Researcher: A loop lysine, ringed by the nanobody's CDR3, stands out at this site on an Fe-S protein from Burkholderiaceae.

The target is: MTTTQDLQQDKETPLDLAFTIERAKTQEPIGSPCTNVCKLDPDSGLCRGCYRSREEIKTFRSLDDAAKRALFDELLARRAANAASAKPRL

The starting nanobody is: QVQLVESGGGLVQAGGSLRLSCAASGISLDDAMSAWYRQDPGKQRALVARIHFDDGIVYDDSVKGRFTISRDNAKNTVHLQMNSLKPEDTAVYYCNADSFTLSPDYWGQGTQVTVSS

Computed backbone of the complex, before any changes:
């Protein structure tokens, strides 16, 4: 049985990780790379949108800027590695 | 069974303040992205404020500097402090929680905010 909530929900469109990372770098302190898709993949334990683990999400605010920037590079690498297991796109 | 219950809405004069509260049961807000949305008649729900898992906060441009979202993990509540209210802030406000799981997100029943001039 569907509730009225389920029938009328509108959700924000997921954001691209490269965009959220670049936006985060313009903030002081450095902001979140969250893509509005905060669901963990049960096989990898990583968020399907930002590729952070639960631990990385919970500890993000305690990182200094250098550690945040290093994490961003790692997140993009994880996304690239995940894409390499599927057909390439332009 | 997950339940979100909003409170704190009502009628207020322009320039006034309201504090919306959302009490959660059956879900831990420490493991959820929490948000407040508003809905105008005949329109889709629009994001007002969101607090992310990593405590990052996003506001709609129209409410920046006037509204503050916060989460109290000990009480399992999320709040929206609404200051300097304007008639255009009149809407039904909904609490939303979106957990780490793949299950659908959850919504409250809504609370009416009415700002008179």
């Amino acid at each position: 049985m569907t509730t009225t909530q389920d029938l009328q929900q509108d959700k924000e469109t997921p954001l691209d990780l490269a965009f959220t990372i670049e936006r985060a770098k313009t903030q002081e302190p450095i902001g979140s790379p969250c893509t509005n898709v905060c669901k963990l993949d049960p096989d990898s334990g990583l968020c399907r949108g930002c590729y952070r683990s639960r631990e990385e999400i919970k500890t993000f605010r305690s990182l200094d800027d250098a550690a945040k920037r290093a994490l961003f590079d790692e997140l993009l690498a994880r996304r690239a590695a995940n894409a390499a297991s599927a057909k390439p796109r332009l | 069974q997950v339940q979100l219950v909003e409170s704190g809405g009502g009628l207020v004069q322009a320039g006034g303040s309201l504090r919306l509260s959302c009490a959660a049961s059956g879900i831990s807000l420490d493991d959820a992205m929490s948000a407040w949305y508003r809905q105008d008649p005949g329109k889709q729900r629009a994001l007002v404020a969101r607090i992310h898992f990593d405590d990052g906060i996003v506001y709609d441009d129209s409410v920046k500097g006037r509204f503050t979202i916060s989460r109290d993990n000990a009480k399992n509540t999320v709040h929206l402090q609404m200051n300097s209210l304007k008639p255009e802030d009149t809407a039904v406000y909904y609490c939303n929680a979106d957990s780490f799981t793949l299950s659908p997100d959850y919504w409250g029943q809504g609370t009416q905010v009415t700002v008179s001039s």

Modeller: The structures are predictions and the binding outcomes are inferred from them, with nothing measured. Numbering runs sequentially along each chain, not by an antibody scheme. That lysine is target K39.

Researcher: Tell me if changing the binder's M to K at position 33 and F to L at position 53 compromises binding.

Modeller: It doesn't; predicted binding strengthens, making this the incumbent. In CDR1, K33 keeps methionine's contact with target C38 and adds hydrogen bonds to target N36. In CDR2, L53 leaves target C38, stays against I57 and gains a backbone hydrogen bond to K58. The pose shifts, bringing binder F100 against target C38, K39 and C47. Either mutation could be responsible.

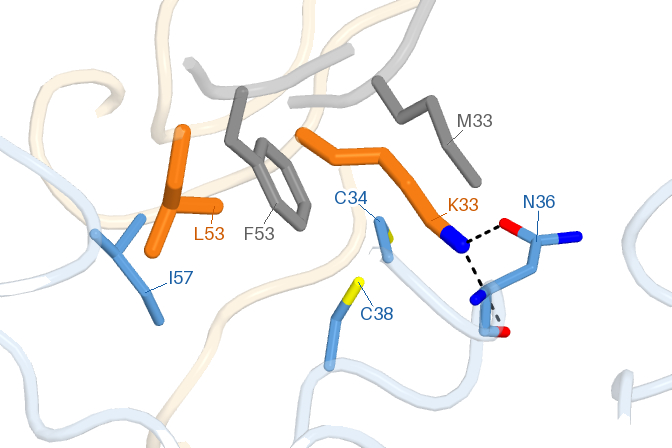
Binder positions 33 (M to K) and 53 (F to L), old side chains gray and new orange, with target N36, C38 and I57 in blue. Throughout, dashed lines are the polar contacts of just the one model drawn; the description keeps to bonds found in a majority of the models.

Researcher: What is the expected outcome of G to R at position 56 with N to D at position 96?

Modeller: Probably unchanged binding, so the incumbent stays. G56 grazes target R61, whereas arginine reaches target S32 and N36 but approaches the similarly charged R23. The pose shifts and binder K33 loses a hydrogen bond, so gains and losses may cancel. Position 96 makes no steady contact either way.

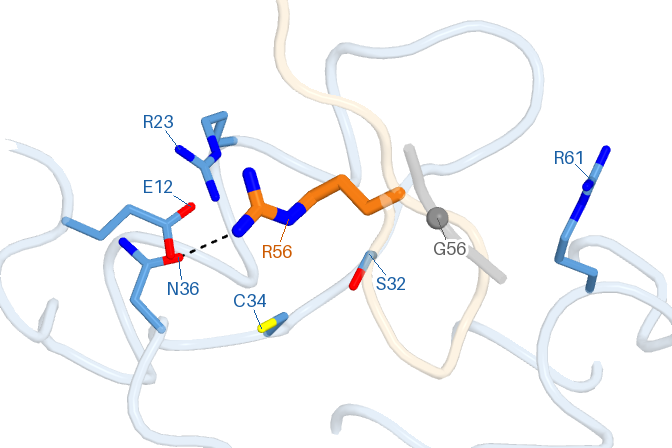
G to R at position 56, with target R23, S32 and N36.

Researcher: Is T to Y at position 101 with S to N at position 103 an upgrade?

Modeller: Yes, a predicted upgrade, and both carry forward. In CDR3, tyrosine rests against target L40, where threonine has no steady contact. Position 103 only brushes target K39 before and after, so tyrosine is the likelier contributor, though it isn't isolated.

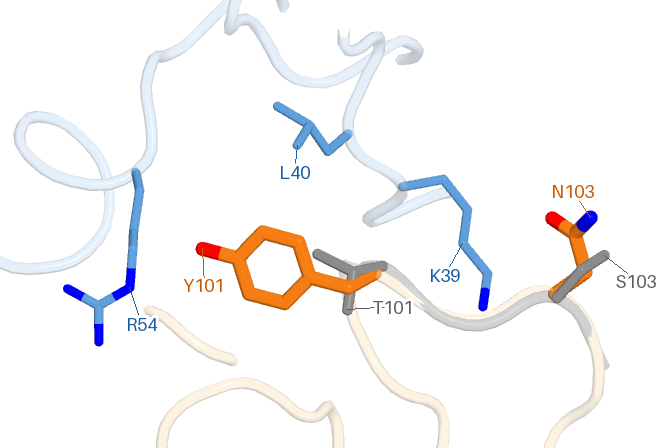
Positions 101 (T to Y) and 103 (S to N), with target K39 and L40.

Researcher: Would you expect D to Y at position 54 and G to Y at position 56 to help engagement?

Modeller: No, they should hinder it severely. The incumbent's D54 hydrogen-bonds to target S32 and forms a salt bridge with target R52. Tyrosine removes that charge and adds bulk, but no reliable pose shows the consequences.

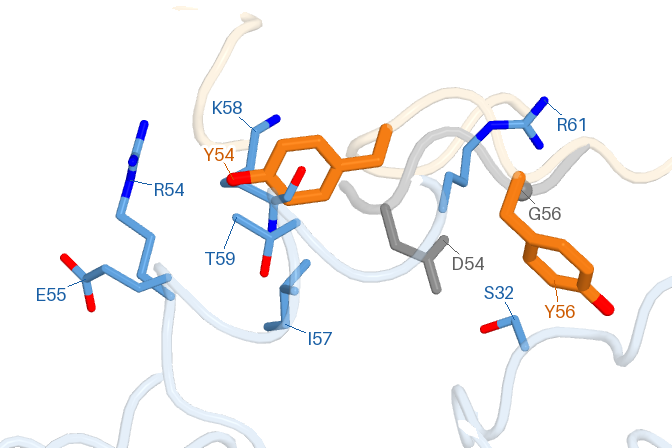
Positions 54 (D to Y) and 56 (G to Y), overlaid on the earlier pose with target S32, I57 and R61.

Researcher: Tell me if G to D at position 56 compromises binding.

Modeller: It doesn't; modelled binding improves, and this becomes the incumbent. Aspartate trades glycine's glancing contact with target R61 for contact with target S32. Arginine also reaches that serine, so the advantage may be negative charge in a basic neighbourhood.

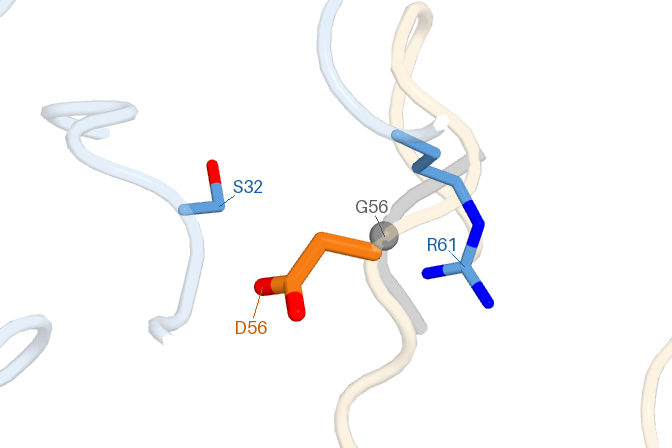
G to D at position 56, with target S32 and R61.

Researcher: What do you expect from L to I at position 102 and P to L at position 104?

Modeller: Probably unchanged binding, and neither is kept. Position 102 holds target K39 through its backbone, which isoleucine does too, while L104 merely skims that lysine.

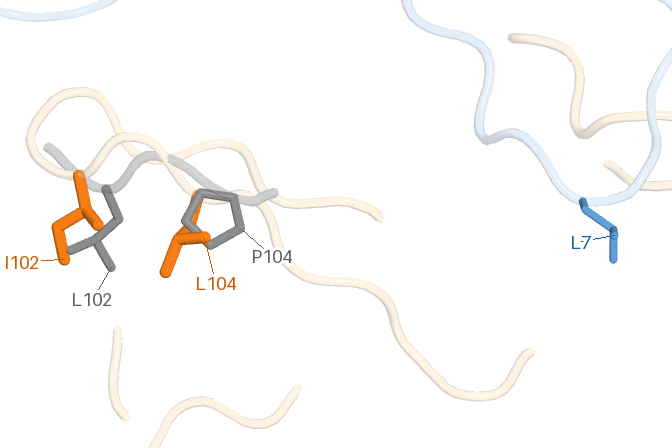
Positions 102 (L to I) and 104 (P to L), with target L7.

Researcher: Is L to V at position 53 an upgrade over the incumbent?

Modeller: No, it's a predicted downgrade. Valine touches target I57 and K58 but loses the backbone hydrogen bond to K58, and binder F100 leaves target K39 and C47. The shorter, branched side chain may seat both loops less well.

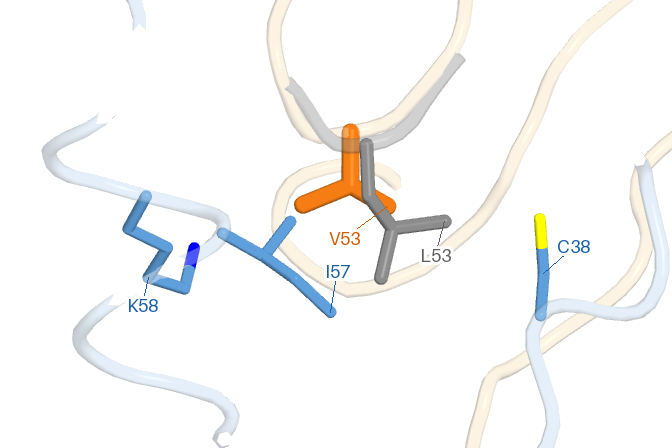
L to V at position 53, with target I57 and K58.

Researcher: Would D to P at position 54 with D to S at position 56 help?

Modeller: No, engagement should suffer greatly. The incumbent's aspartates both meet target S32, and D54 pairs with target R52. Both charges disappear and proline constrains the backbone, but without a dependable pose these remain possible causes.

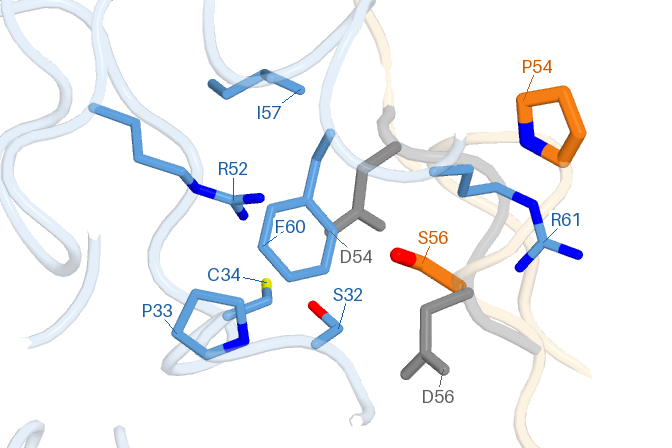
Positions 54 (D to P) and 56 (D to S), overlaid on the earlier pose with target S32 and R52.

Researcher: Tell me if D to S at position 31 with D to W at position 105 compromises binding.

Modeller: Yes, predicted binding falls sharply. Position 31's salt bridge with target R54 becomes a hydrogen bond, and position 105 loses its bridge to target K11, with tryptophan finding no steady partner. Binder L53 also loses its backbone hydrogen bond. Lost charge pairing is a plausible cause.

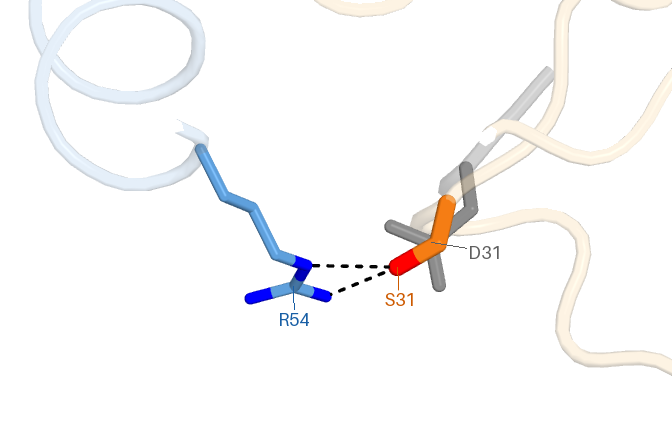
D to S at position 31, with target R54.

Researcher: What is expected from a round with D to F at position 98 and S to G at position 99?

Modeller: Probably diminished binding. Phenylalanine lies against target K39 but cannot replace aspartate's salt bridge. Glycine preserves serine's backbone hydrogen bond to that lysine, though it may loosen CDR3.

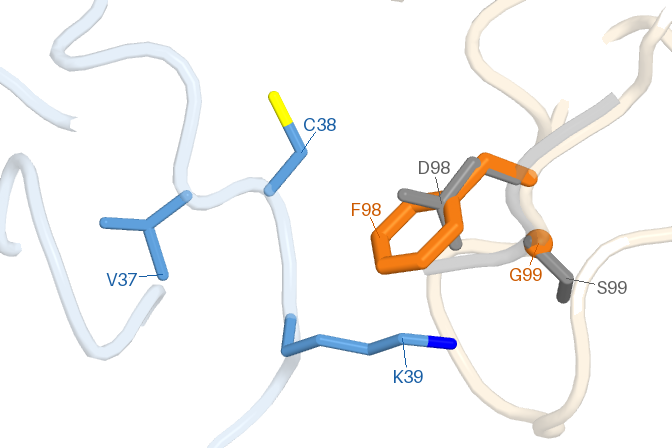
Positions 98 (D to F) and 99 (S to G), with target K39.

Researcher: Is L to W at position 53 an upgrade?

Modeller: No, it's a large computed downgrade. Tryptophan keeps leucine's contacts and adds target C38 and L40, but binder F100 loses target K39, C47 and I57. The big ring seems to crowd F100 out of part of their shared patch.

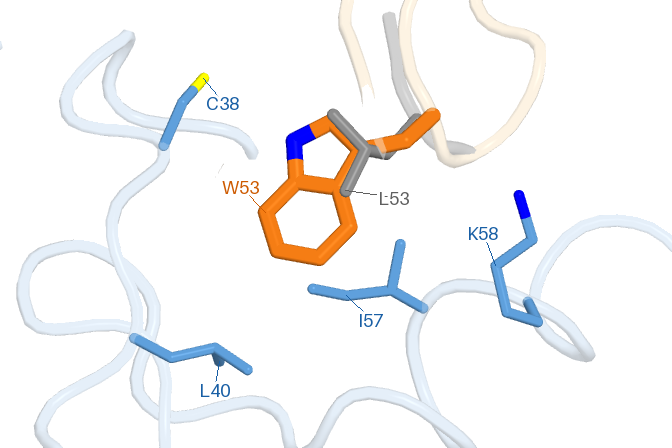
L to W at position 53, with target C38, L40 and I57.

Researcher: Would you expect L to V at position 102 and N to G at position 103 to help?

Modeller: No, predicted engagement seems unaffected, so the incumbent stands. The backbone hydrogen bond to target K39 passes from position 102 to 103, suggesting these side chains matter little.

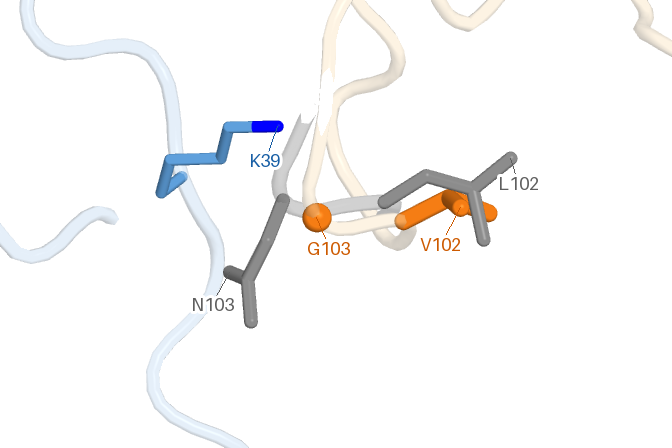
Positions 102 (L to V) and 103 (N to G), with target K39.

Researcher: Tell me if R to Y at position 50 with L to F at position 53 compromises binding.

Modeller: Yes, heavily, in the prediction. R50 hardly reaches target N36, while tyrosine meets target E12. F53 touches target I57 and K58 without leucine's backbone hydrogen bond. The pose shifts, costing binder K33 its bonds to target N36 and binder H52 its contact with target C34. Neither mutation can be blamed alone.

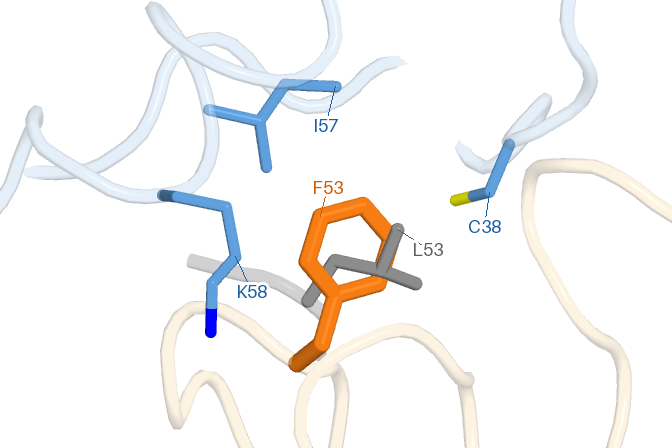
L to F at position 53, with target I57 and K58.

Researcher: What is the expected outcome of K to M at position 33 and Y to T at position 101?

Modeller: Probably much diminished binding. Methionine still touches target C38 but cannot make lysine's hydrogen bonds to target N36. Threonine here retains contact with target L40, which points toward the lost bonds without proving it.

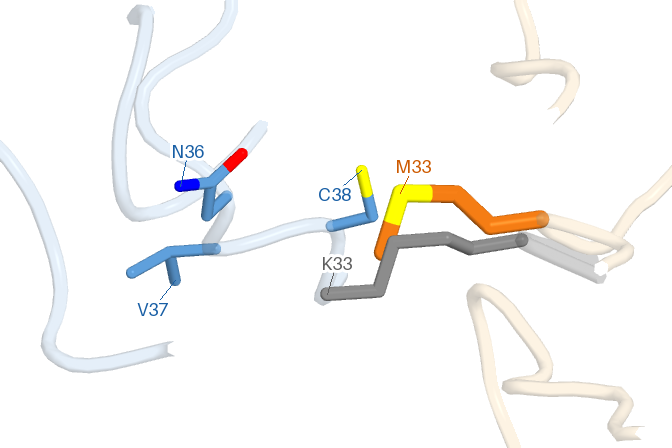
K to M at position 33, with target N36 and C38.

Researcher: Is S to D at position 34 an upgrade?

Modeller: No, it's a predicted sideways move and isn't kept. The pose shifts, but neither residue at this CDR1 position makes steady contact, so the added charge has no evident partner.

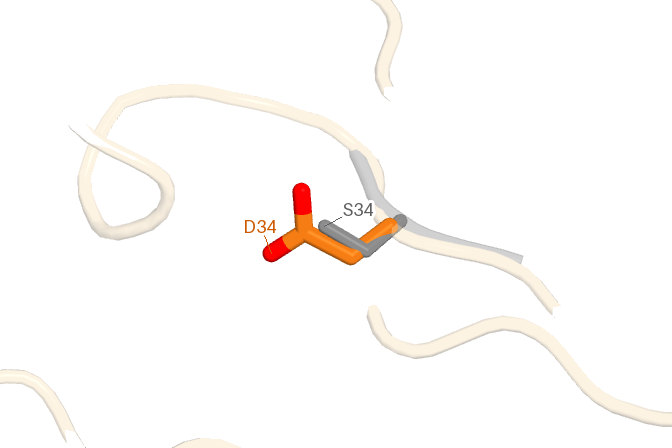
S to D at position 34, with no target residue close enough to draw.

Researcher: Would D to E at position 54 with F to L at position 100 help engagement?

Modeller: No, it should hinder it greatly. Glutamate keeps aspartate's partners and adds target R61. Leucine retains the backbone pairing with target L40 but loses target K39, C47 and I57, while binder K33 and D56 each lose an interaction. The missing ring is the likelier cause, though the longer acid may contribute.

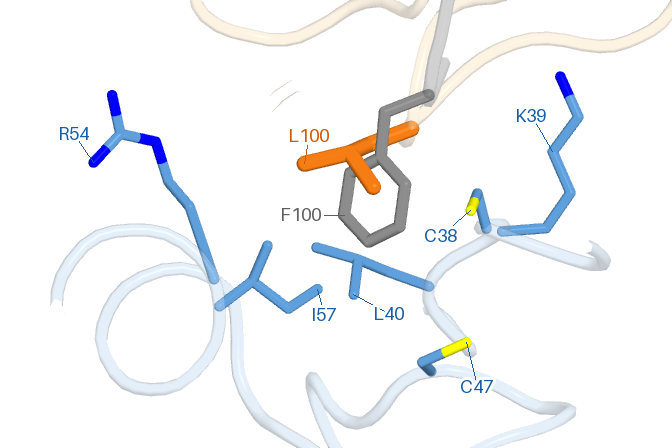
F to L at position 100, with target K39, L40, C47 and I57.

Researcher: Which design comes out best overall?

Modeller: The one carrying K33, L53, D56, Y101 and N103, predicted to bind far better than the start: QVQLVESGGGLVQAGGSLRLSCAASGISLDDAKSAWYRQDPGKQRALVARIHLDDDIVYDDSVKGRFTISRDNAKNTVHLQMNSLKPEDTAVYYCNADSFYLNPDYWGQGTQVTVSS

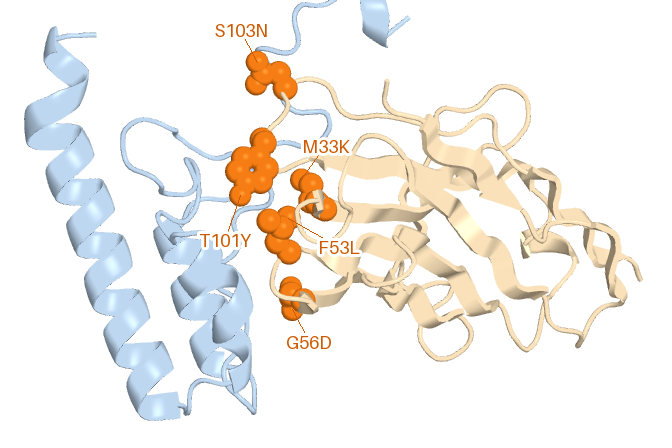
The final complex, target pale blue and binder pale orange, with side chains that differ from the start as orange spheres.

Researcher: What does this target want from a binder?

Modeller: The predictions favor a snug hydrophobic centre surrounded by acids. Binder F100 covers the patch around target C38, L40, C47 and I57, with leucine beside it at 53 and probably tyrosine at 101. Binder K33 supplies hydrogen bonds to target N36. Aspartates at binder positions 31, 54, 98 and 105 pair with target R54, R52, K11's fellow lysine K39, and K11 itself, respectively, and another at 56 meets target S32. Binder positions 102 to 104 appear tolerant. The predictions disfavor shrinking or enlarging L53 and, judging from paired mutations, removing those salt bridges or F100's ring.